# Supplementary Note: Side-Chain Replacements in a Helical Minibinder Against SufU

## The cysteine-lined site and the starting interface

The most distinctive residue of this site is a cysteine on an exposed loop, one of a small cluster of cysteines that the binder must cover. The target was the zinc-dependent sulfurtransferase SufU from the Terrabacteria group, a family that passes sulfur along during iron–sulfur cluster assembly. The binder was an 80-residue helical minibinder.

Target sequence: MPTLTNQMMREIIVDHYTYPRNKREPNGSNYEKIHMHSDNCIDDIDVYVLKEDGIIKDACFTGIGCTISTASTDILCELVKGKKIKEADEILANYDAMIHEAPFDENVLDEAVVFMNTSKQAARIRCAMLGCTAIGELIKK

Starting design: SILREMIEEFKEMVRRIFSEEDREAYEEFMEMVEEEFDEFLDLVDDDDDDDDEEDIEFLMRIMAVLMEEYEERRARRRRR

The cysteine is Cys66 of the target. Around it lie Cys41, Ile42, Ile64 and Thr67, with Tyr17, Val14 and Arg10 on a neighboring helix and Arg124 at the far edge. The binder met this surface with its helices 2 and 3. Structures and binding changes alike were computed, the latter from a structure prediction model's own confidence in each variant's interface; nothing was measured. Each mutant was compared with the current lead, which at first was the starting design.

## Helix 2 at Arg10 and helix 3 at Tyr17

It seemed that L43H with E28I, when placed in the current lead, was predicted to be unfavorable to binding, and the lead stayed as it was. Binder Leu43, in helix 2, had packed on the target's Arg10, Ile13 and Thr67, and its backbone hydrogen-bonded to Arg10. Glu28 had no steady contact. The mutant gave no reliable pose; polar histidine may have suited Ile13 less well, but the pair was not separated.

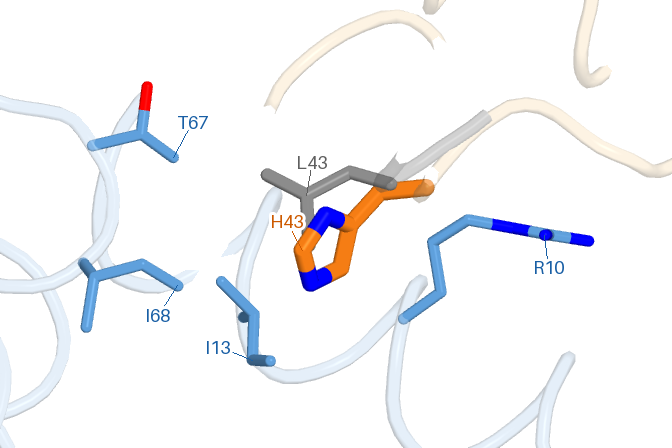
L43H laid onto the earlier design's pose, near target Arg10, Ile13, Thr67 and Ile68; old side chain gray, new one orange, target residues blue. These views use one predicted model apiece and draw its polar contacts as dashes; the description keeps to bonds found in a majority of the models.

Change: V65T with E27R. Predicted effect on the binder's hold on the target: tighter. This mutant became the current lead. In helix 3, Val65 had only grazed the target's Tyr17, Ile42, Ile64 and Gly65, whereas Thr65 hydrogen-bonded to Tyr17. Residue 27 made no steady contact before or after. The new polar contact probably helped, though E27R was never tested apart from it.

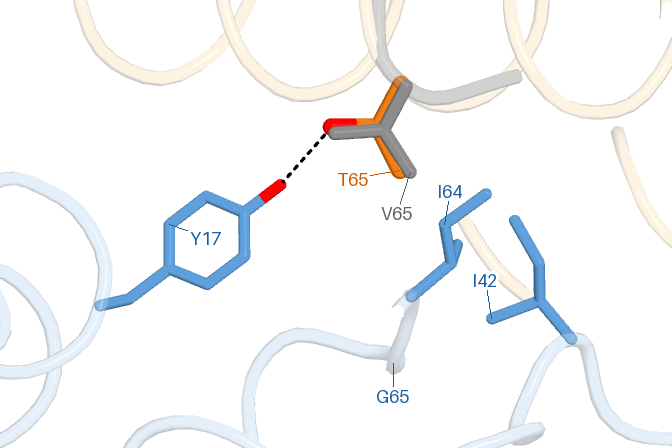
V65T, with target Tyr17, Ile42, Ile64 and Gly65.

Scoring L43R with E68S suggested much poorer predicted binding to the target, and neither replacement was kept. Leu43 still packed on the target's Arg10, Ile13 and Thr67, and Glu68 in helix 3 packed on Ile64. The mutant had no dependable pose. A second positive charge near Arg10 was probably unwelcome, but E68S may have contributed.

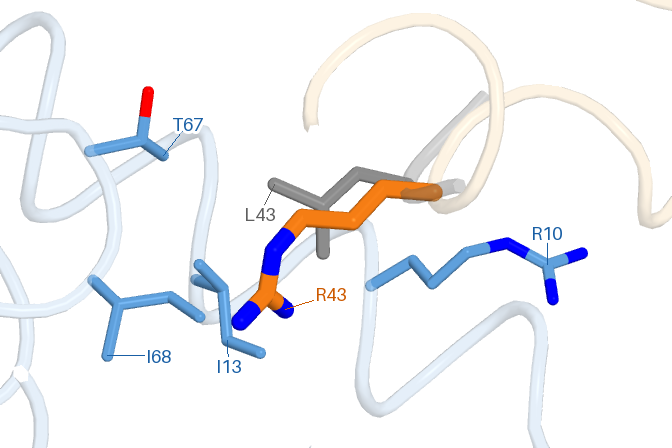
L43R laid onto the earlier design's pose, with target Arg10, Ile13, Thr67 and Ile68.

## The Ile42–Ile64 edge and the Val14 groove

It seemed that M32Q with E69N, when placed in the current lead, was predicted to be favorable to binding, and both were carried forward. Met32 and Glu69 had each packed on the target's Ile42. Gln32 stayed there, while Asn69 hydrogen-bonded to Tyr17 and packed on Ile64. The whole pose shifted: binder Glu35 gained a salt bridge with Arg124 and Glu36 reached Tyr17, while Leu43 and Phe58 lost their packing on Thr67. Removing a charge beside greasy Ile42 may have helped, but the two replacements cannot be ranked.

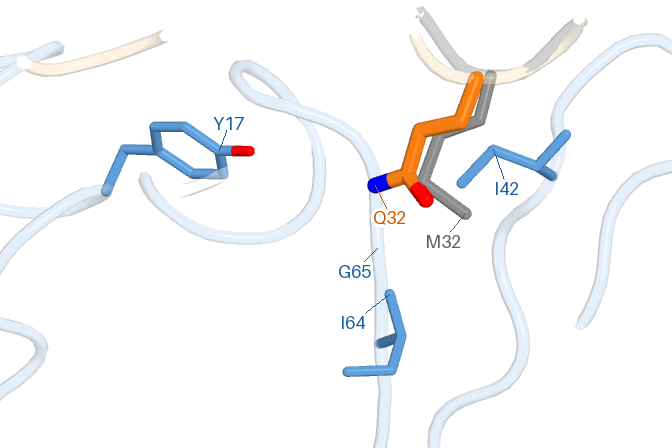
M32Q, with the old binder laid onto the new pose, near target Tyr17, Ile42, Ile64 and Gly65.

Change: F58Y with T65W. Predicted effect on the binder's hold on the target: much looser. The lead was unchanged. Phe58, in helix 3, had packed on the target's Arg10, Glu11 and Val14, and Thr65 on Tyr17. No trustworthy pose emerged for the mutant. Tryptophan may have been too bulky beside Tyr17, though F58Y could share the blame.

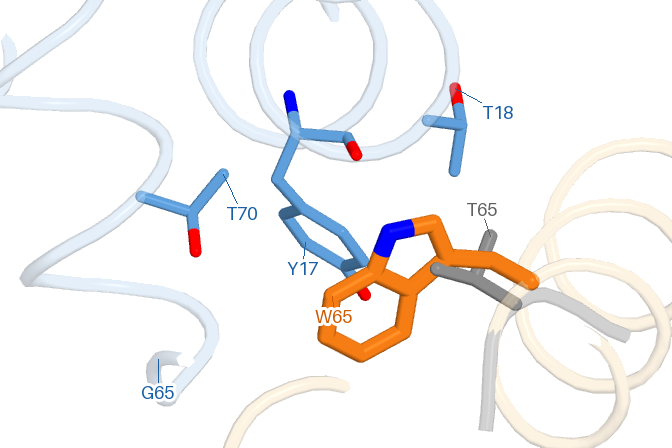
T65W, with target Tyr17, Thr18, Gly65 and Thr70.

Scoring F58H with D38T and D47G suggested nearly unchanged predicted binding to the target, so the mutant was set aside. His58 kept Phe58's packing on Arg10, Glu11 and Val14 and added a hydrogen bond to Glu11. Loop residue Asp47 lost its salt bridge with the target's Arg10 on becoming glycine, but neighboring Asp46 formed one, which may have balanced the loss. Residue 38 only brushed Arg124 in either form.

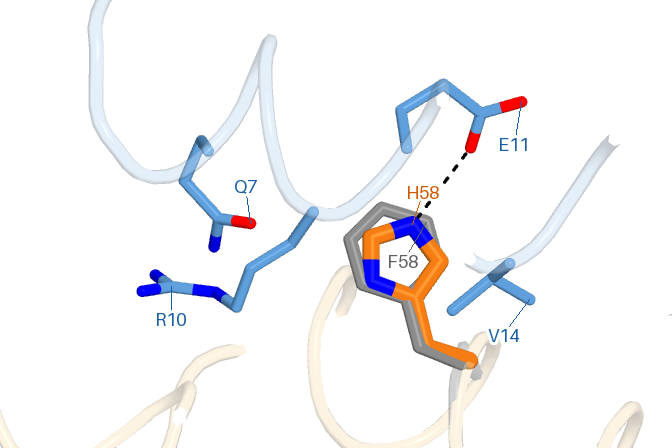
F58H, with target Gln7, Arg10, Glu11 and Val14.

## The Cys66–Thr67 loop and Tyr17

It seemed that E36K with E72R, when placed in the current lead, was predicted to be strongly unfavorable to binding; neither was adopted. Glu36, in helix 2, had hydrogen-bonded to the target's Tyr17 and Thr67 and packed on Tyr17 and Cys66. Glu72, in helix 3, had paired with Lys23 and packed on Ile64. The mutant's pose was unreliable. Arginine at 72 would have set like charges together near Lys23, but the effect of E36K was not isolated.

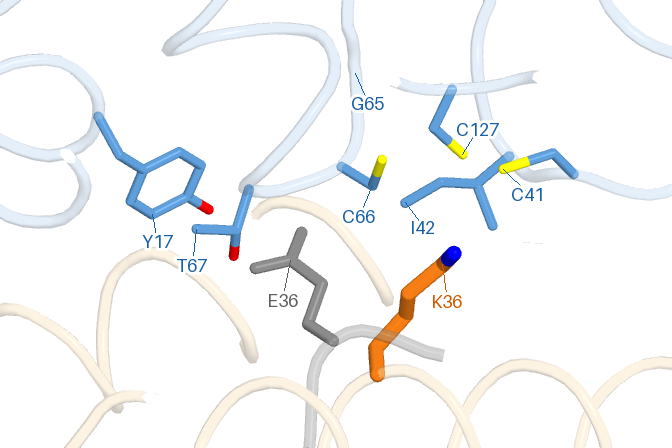
E36K, with target Tyr17, Cys41, Ile42, Gly65, Cys66, Thr67 and Cys127.

Change: E36N. Predicted effect on the binder's hold on the target: tighter. It was made alone and became part of the lead. Asn36 kept the hydrogen bonds to the target's Tyr17 and Thr67 and added one from its side chain to the backbone of Thr67, though it no longer packed on Tyr17 or Cys66. An uncharged polar side chain probably suited this spot better than an acid. Elsewhere, Asp52 gained a hydrogen bond to Gln7 and Thr65 packed on Thr18.

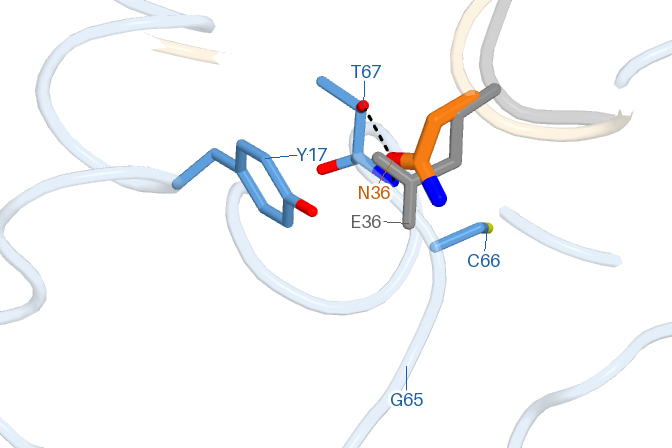
E36N, with target Tyr17, Gly65, Cys66 and Thr67.

Scoring T65A suggested poorer predicted binding to the target, and Thr65 was retained. Both threonine and alanine packed on the target's Tyr17 and Thr18, so the contacts do not account for the drop. The smaller side chain, lacking a hydroxyl, may simply have offered less.

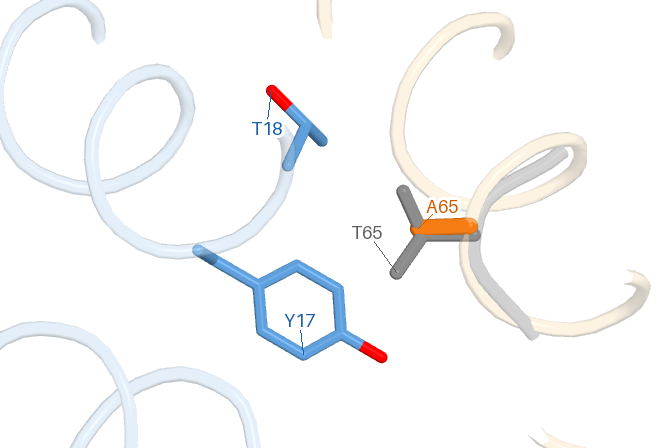
T65A, with target Tyr17 and Thr18.

It seemed that S19A, when placed in the current lead, was predicted to be inconsequential for binding, and it was not adopted. This loop residue had no steady contact with the target in either form, which fits the result. The only change was that Asn36 now packed on Cys66.

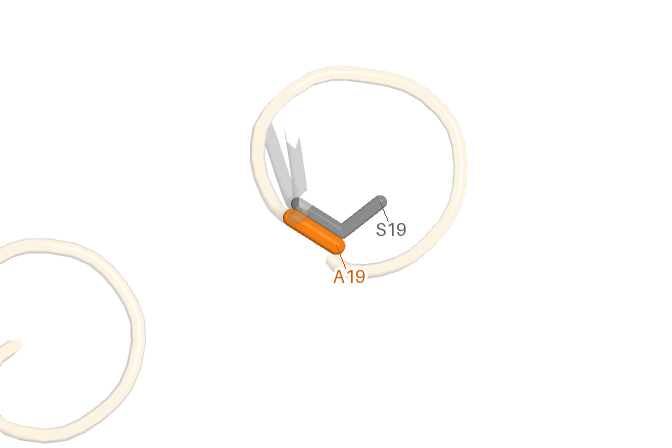
S19A, with no target residue close enough to be drawn.

## Arg10, Ile13 and Val14 revisited

Change: L43I. Predicted effect on the binder's hold on the target: looser. The lead kept Leu43. Isoleucine still packed on the target's Arg10 and Ile13, but the backbone hydrogen bond to Arg10 was gone, as was Asp52's bond to Gln7. Binder Arg61 gained a salt bridge with Glu11. The two side chains are alike in size and polarity, so the contacts explain the loss only in part.

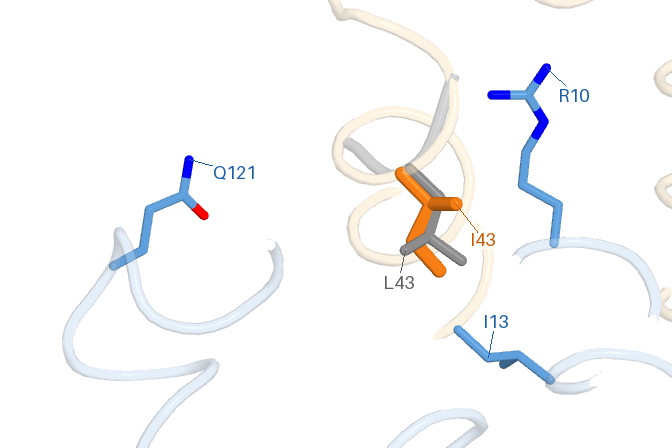
L43I, with target Arg10, Ile13 and Gln121.

Scoring N36S with D38Y and E54T suggested poorer predicted binding to the target, and all three were dropped. Asn36 had bonded to the target's Tyr17 and to both the side chain and backbone of Thr67; Ser36 kept only a hydrogen bond to Thr67. Residue 38 still just brushed Arg124, and residue 54 still packed on Gln7. Serine's smaller size may have cost contacts, but the three were not separated.

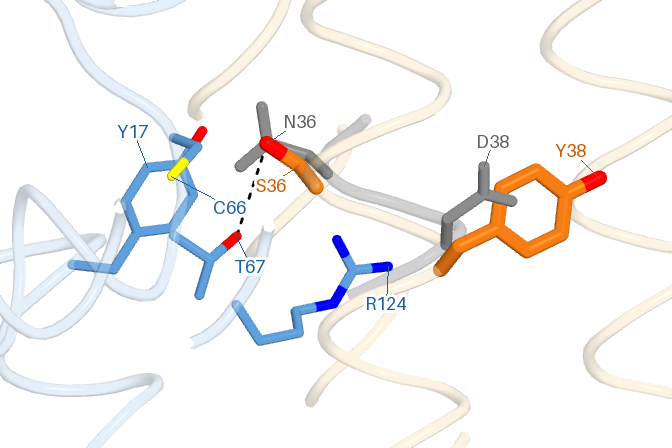
N36S and D38Y, with target Tyr17, Cys66, Thr67 and Arg124.

It seemed that E28Y with L43M and F58L, when placed in the current lead, was predicted to be favorable to binding, and all three were carried forward. Tyr28 hydrogen-bonded to the backbone of the target's Ile42, where Glu28 had touched nothing steadily. Met43 kept the packing on Arg10 and Ile13 without the backbone hydrogen bond, and Leu58 kept Phe58's contacts with Arg10, Glu11 and Val14. Gln32 and Glu31 also gained contacts with Ile42. The added contacts there may have mattered most, but no single replacement can take the credit.

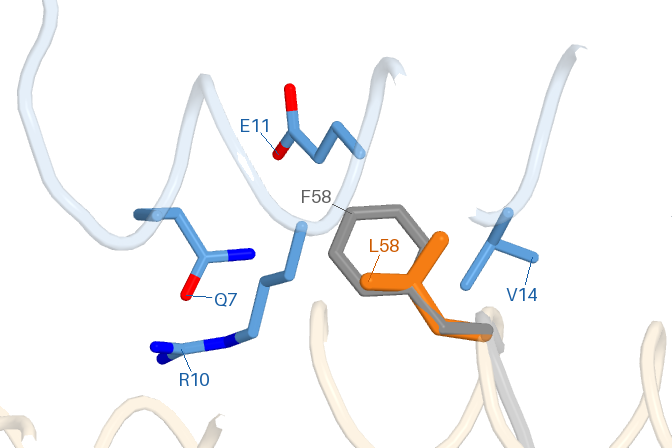
F58L, with target Gln7, Arg10, Glu11 and Val14.

## Thr67, Ile42 and Ile64

Change: E39L with E54D and E72D. Predicted effect on the binder's hold on the target: much looser. None was kept. Glu39's side chain had hydrogen-bonded to the backbone of the target's Thr67 and Ile68; Leu39 kept only the packing on Cys66, Ile68 and Arg124. Asp54 scarcely reached Gln7, and Asp72 lost both Lys23 and Ile64. The lost polar contacts probably hurt, in shares that cannot be assigned.

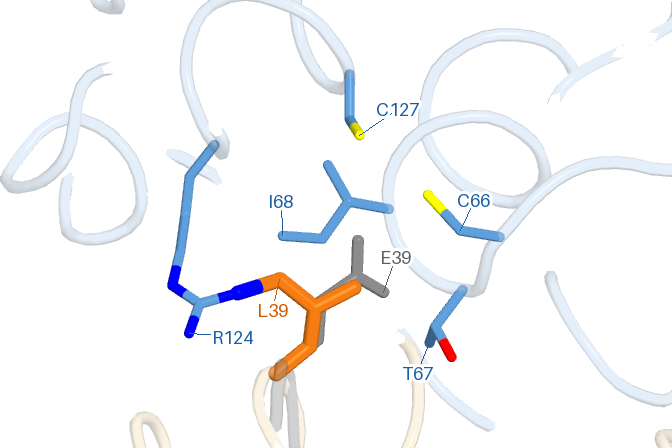
E39L, with target Cys66, Thr67, Ile68, Arg124 and Cys127.

Scoring Q32M suggested essentially unchanged predicted binding to the target, and Gln32 stayed. Glutamine had hydrogen-bonded to the backbone of the target's Ile42 and packed on its side chain. Methionine gave up the bond but packed on Ile42, Gly65 and Cys66, and this wider nonpolar contact may have made up the difference.

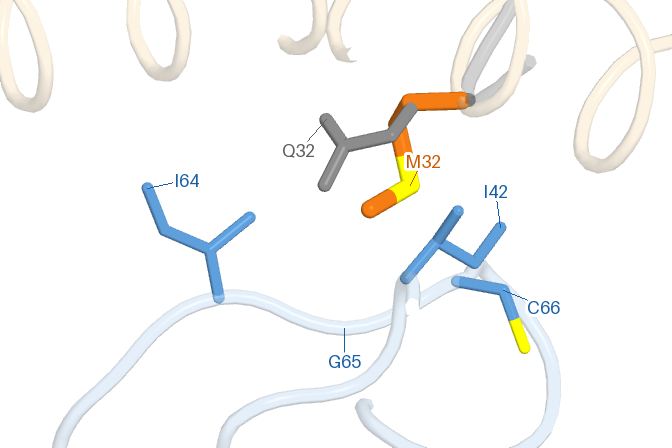
Q32M, with target Ile42, Ile64, Gly65 and Cys66.

It seemed that N69F with T65V and E72A, when placed in the current lead, was predicted to be unfavorable to binding, and the lead stood. Phe69 still packed on the target's Ile64, and Val65 on Tyr17 and Thr18, but Ala72 lost the salt bridge with Lys23. Tyr28 and Gln32 also lost their hydrogen bonds to Ile42. The missing charge pair may have contributed, among three untested shares.

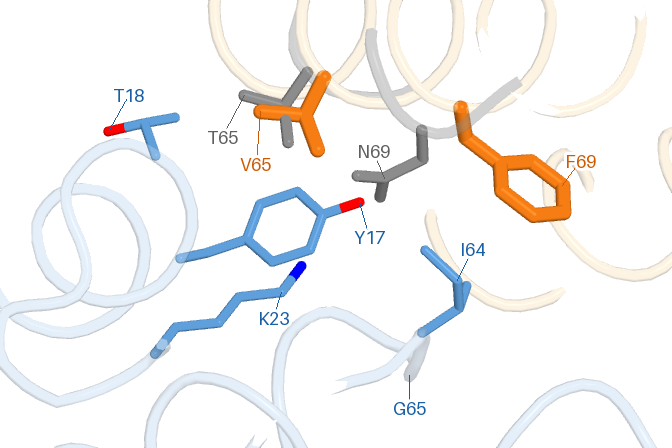
N69F and T65V, with target Tyr17, Thr18, Lys23, Ile64 and Gly65.

Change: N69F. Predicted effect on the binder's hold on the target: much looser. Asn69 was retained. Made alone, phenylalanine moved from the target's Ile64 to Ile42 and the pose shifted. Tyr28 lost its bond to Ile42 and Asn36 its bond to Tyr17, while Met43 gained packing on Thr67. The large ring probably did not fit without disturbing its neighbors.

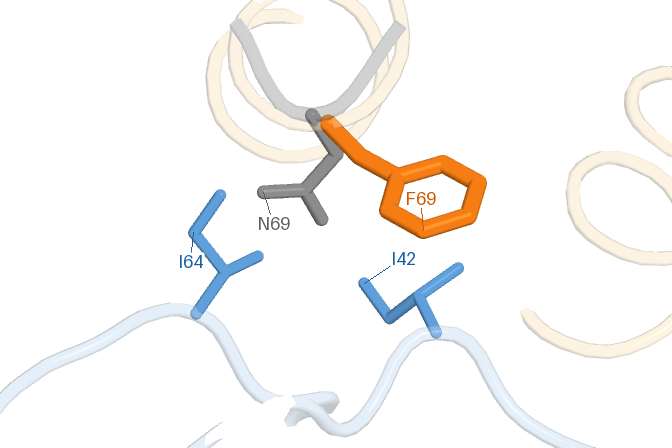
N69F, with the old binder laid onto the new pose, near target Ile42 and Ile64.

Scoring N69Q with L3Y and L66I suggested poorer predicted binding to the target, and none was adopted. Gln69 packed on the target's Ile64 as Asn69 had, and even gained a hydrogen bond to Tyr17. Residue 3 touched nothing steadily, and residue 66 only grazed Tyr17. Elsewhere, Gln32 lost its bond to Ile42 and Phe40 its packing on Val14. The local contacts do not explain the decline.

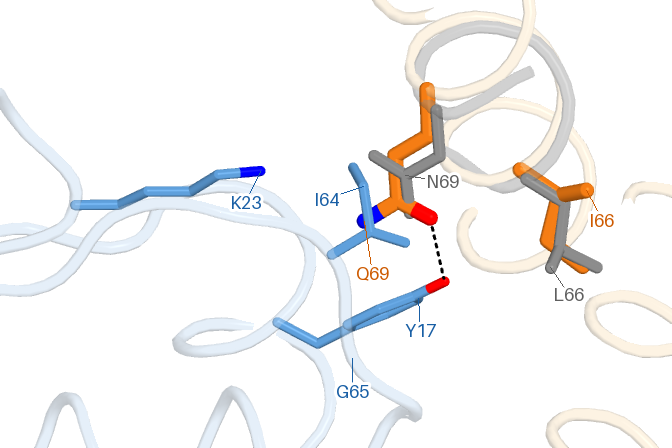
N69Q and L66I, with target Tyr17, Lys23, Ile64 and Gly65.

## The final interface

The best design overall was the mutant that brought in Tyr28, Met43 and Leu58. It also carried Arg27, Gln32, Asn36, Thr65 and Asn69, and its predicted binding was far better than that of the starting design.

Final design: SILREMIEEFKEMVRRIFSEEDREAYRYFMEQVEENFDEFLDMVDDDDDDDDEEDIELLMRIMATLMENYEERRARRRRR

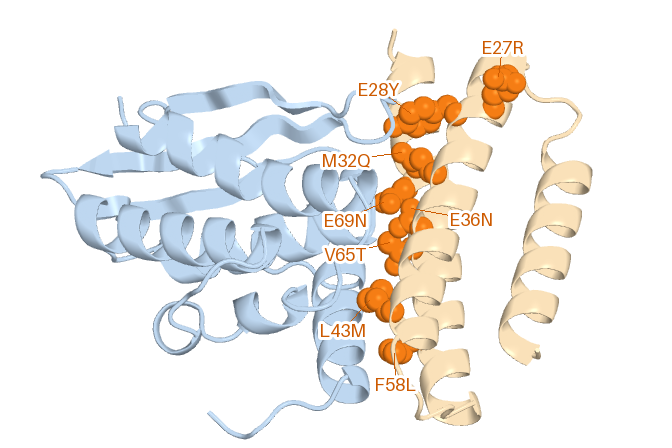
The whole final complex, target pale blue and binder pale orange, with side chains that differ from the start shown as orange spheres.

## What this target wants from a binder

The predictions favored a neutral, hydrogen-bonding side chain at binder position 36, facing the target's Tyr17 and Thr67. Asparagine beat glutamate there on its own; lysine and serine appeared only in losing combinations. Position 65, beside Tyr17, favored threonine: alanine alone was worse, and valine and tryptophan fared poorly in company. Position 69, near Ile64, favored asparagine, with phenylalanine alone much worse.

Against Arg10 and Ile13, position 43 wanted a nonpolar side chain, but not isoleucine. Methionine entered the lead only alongside other replacements, and histidine and arginine lost in company. Position 58, near Val14, accepted leucine or phenylalanine, and histidine seemed tolerable. Position 32 worked about equally well with glutamine or methionine over Ile42, where Tyr28 may also help.

Acids looked worth keeping where they met the target's bases or backbone: Glu35 and Asp42 at Arg124, Glu72 at Lys23, and Glu39 at Thr67 and Ile68. Replacements at 39 and 72 always lost, though never alone. Asp47 at Arg10 seemed more dispensable. The predictions advise against adding positive charge near Arg10 or Lys23, and against large aromatic rings at positions 65 and 69.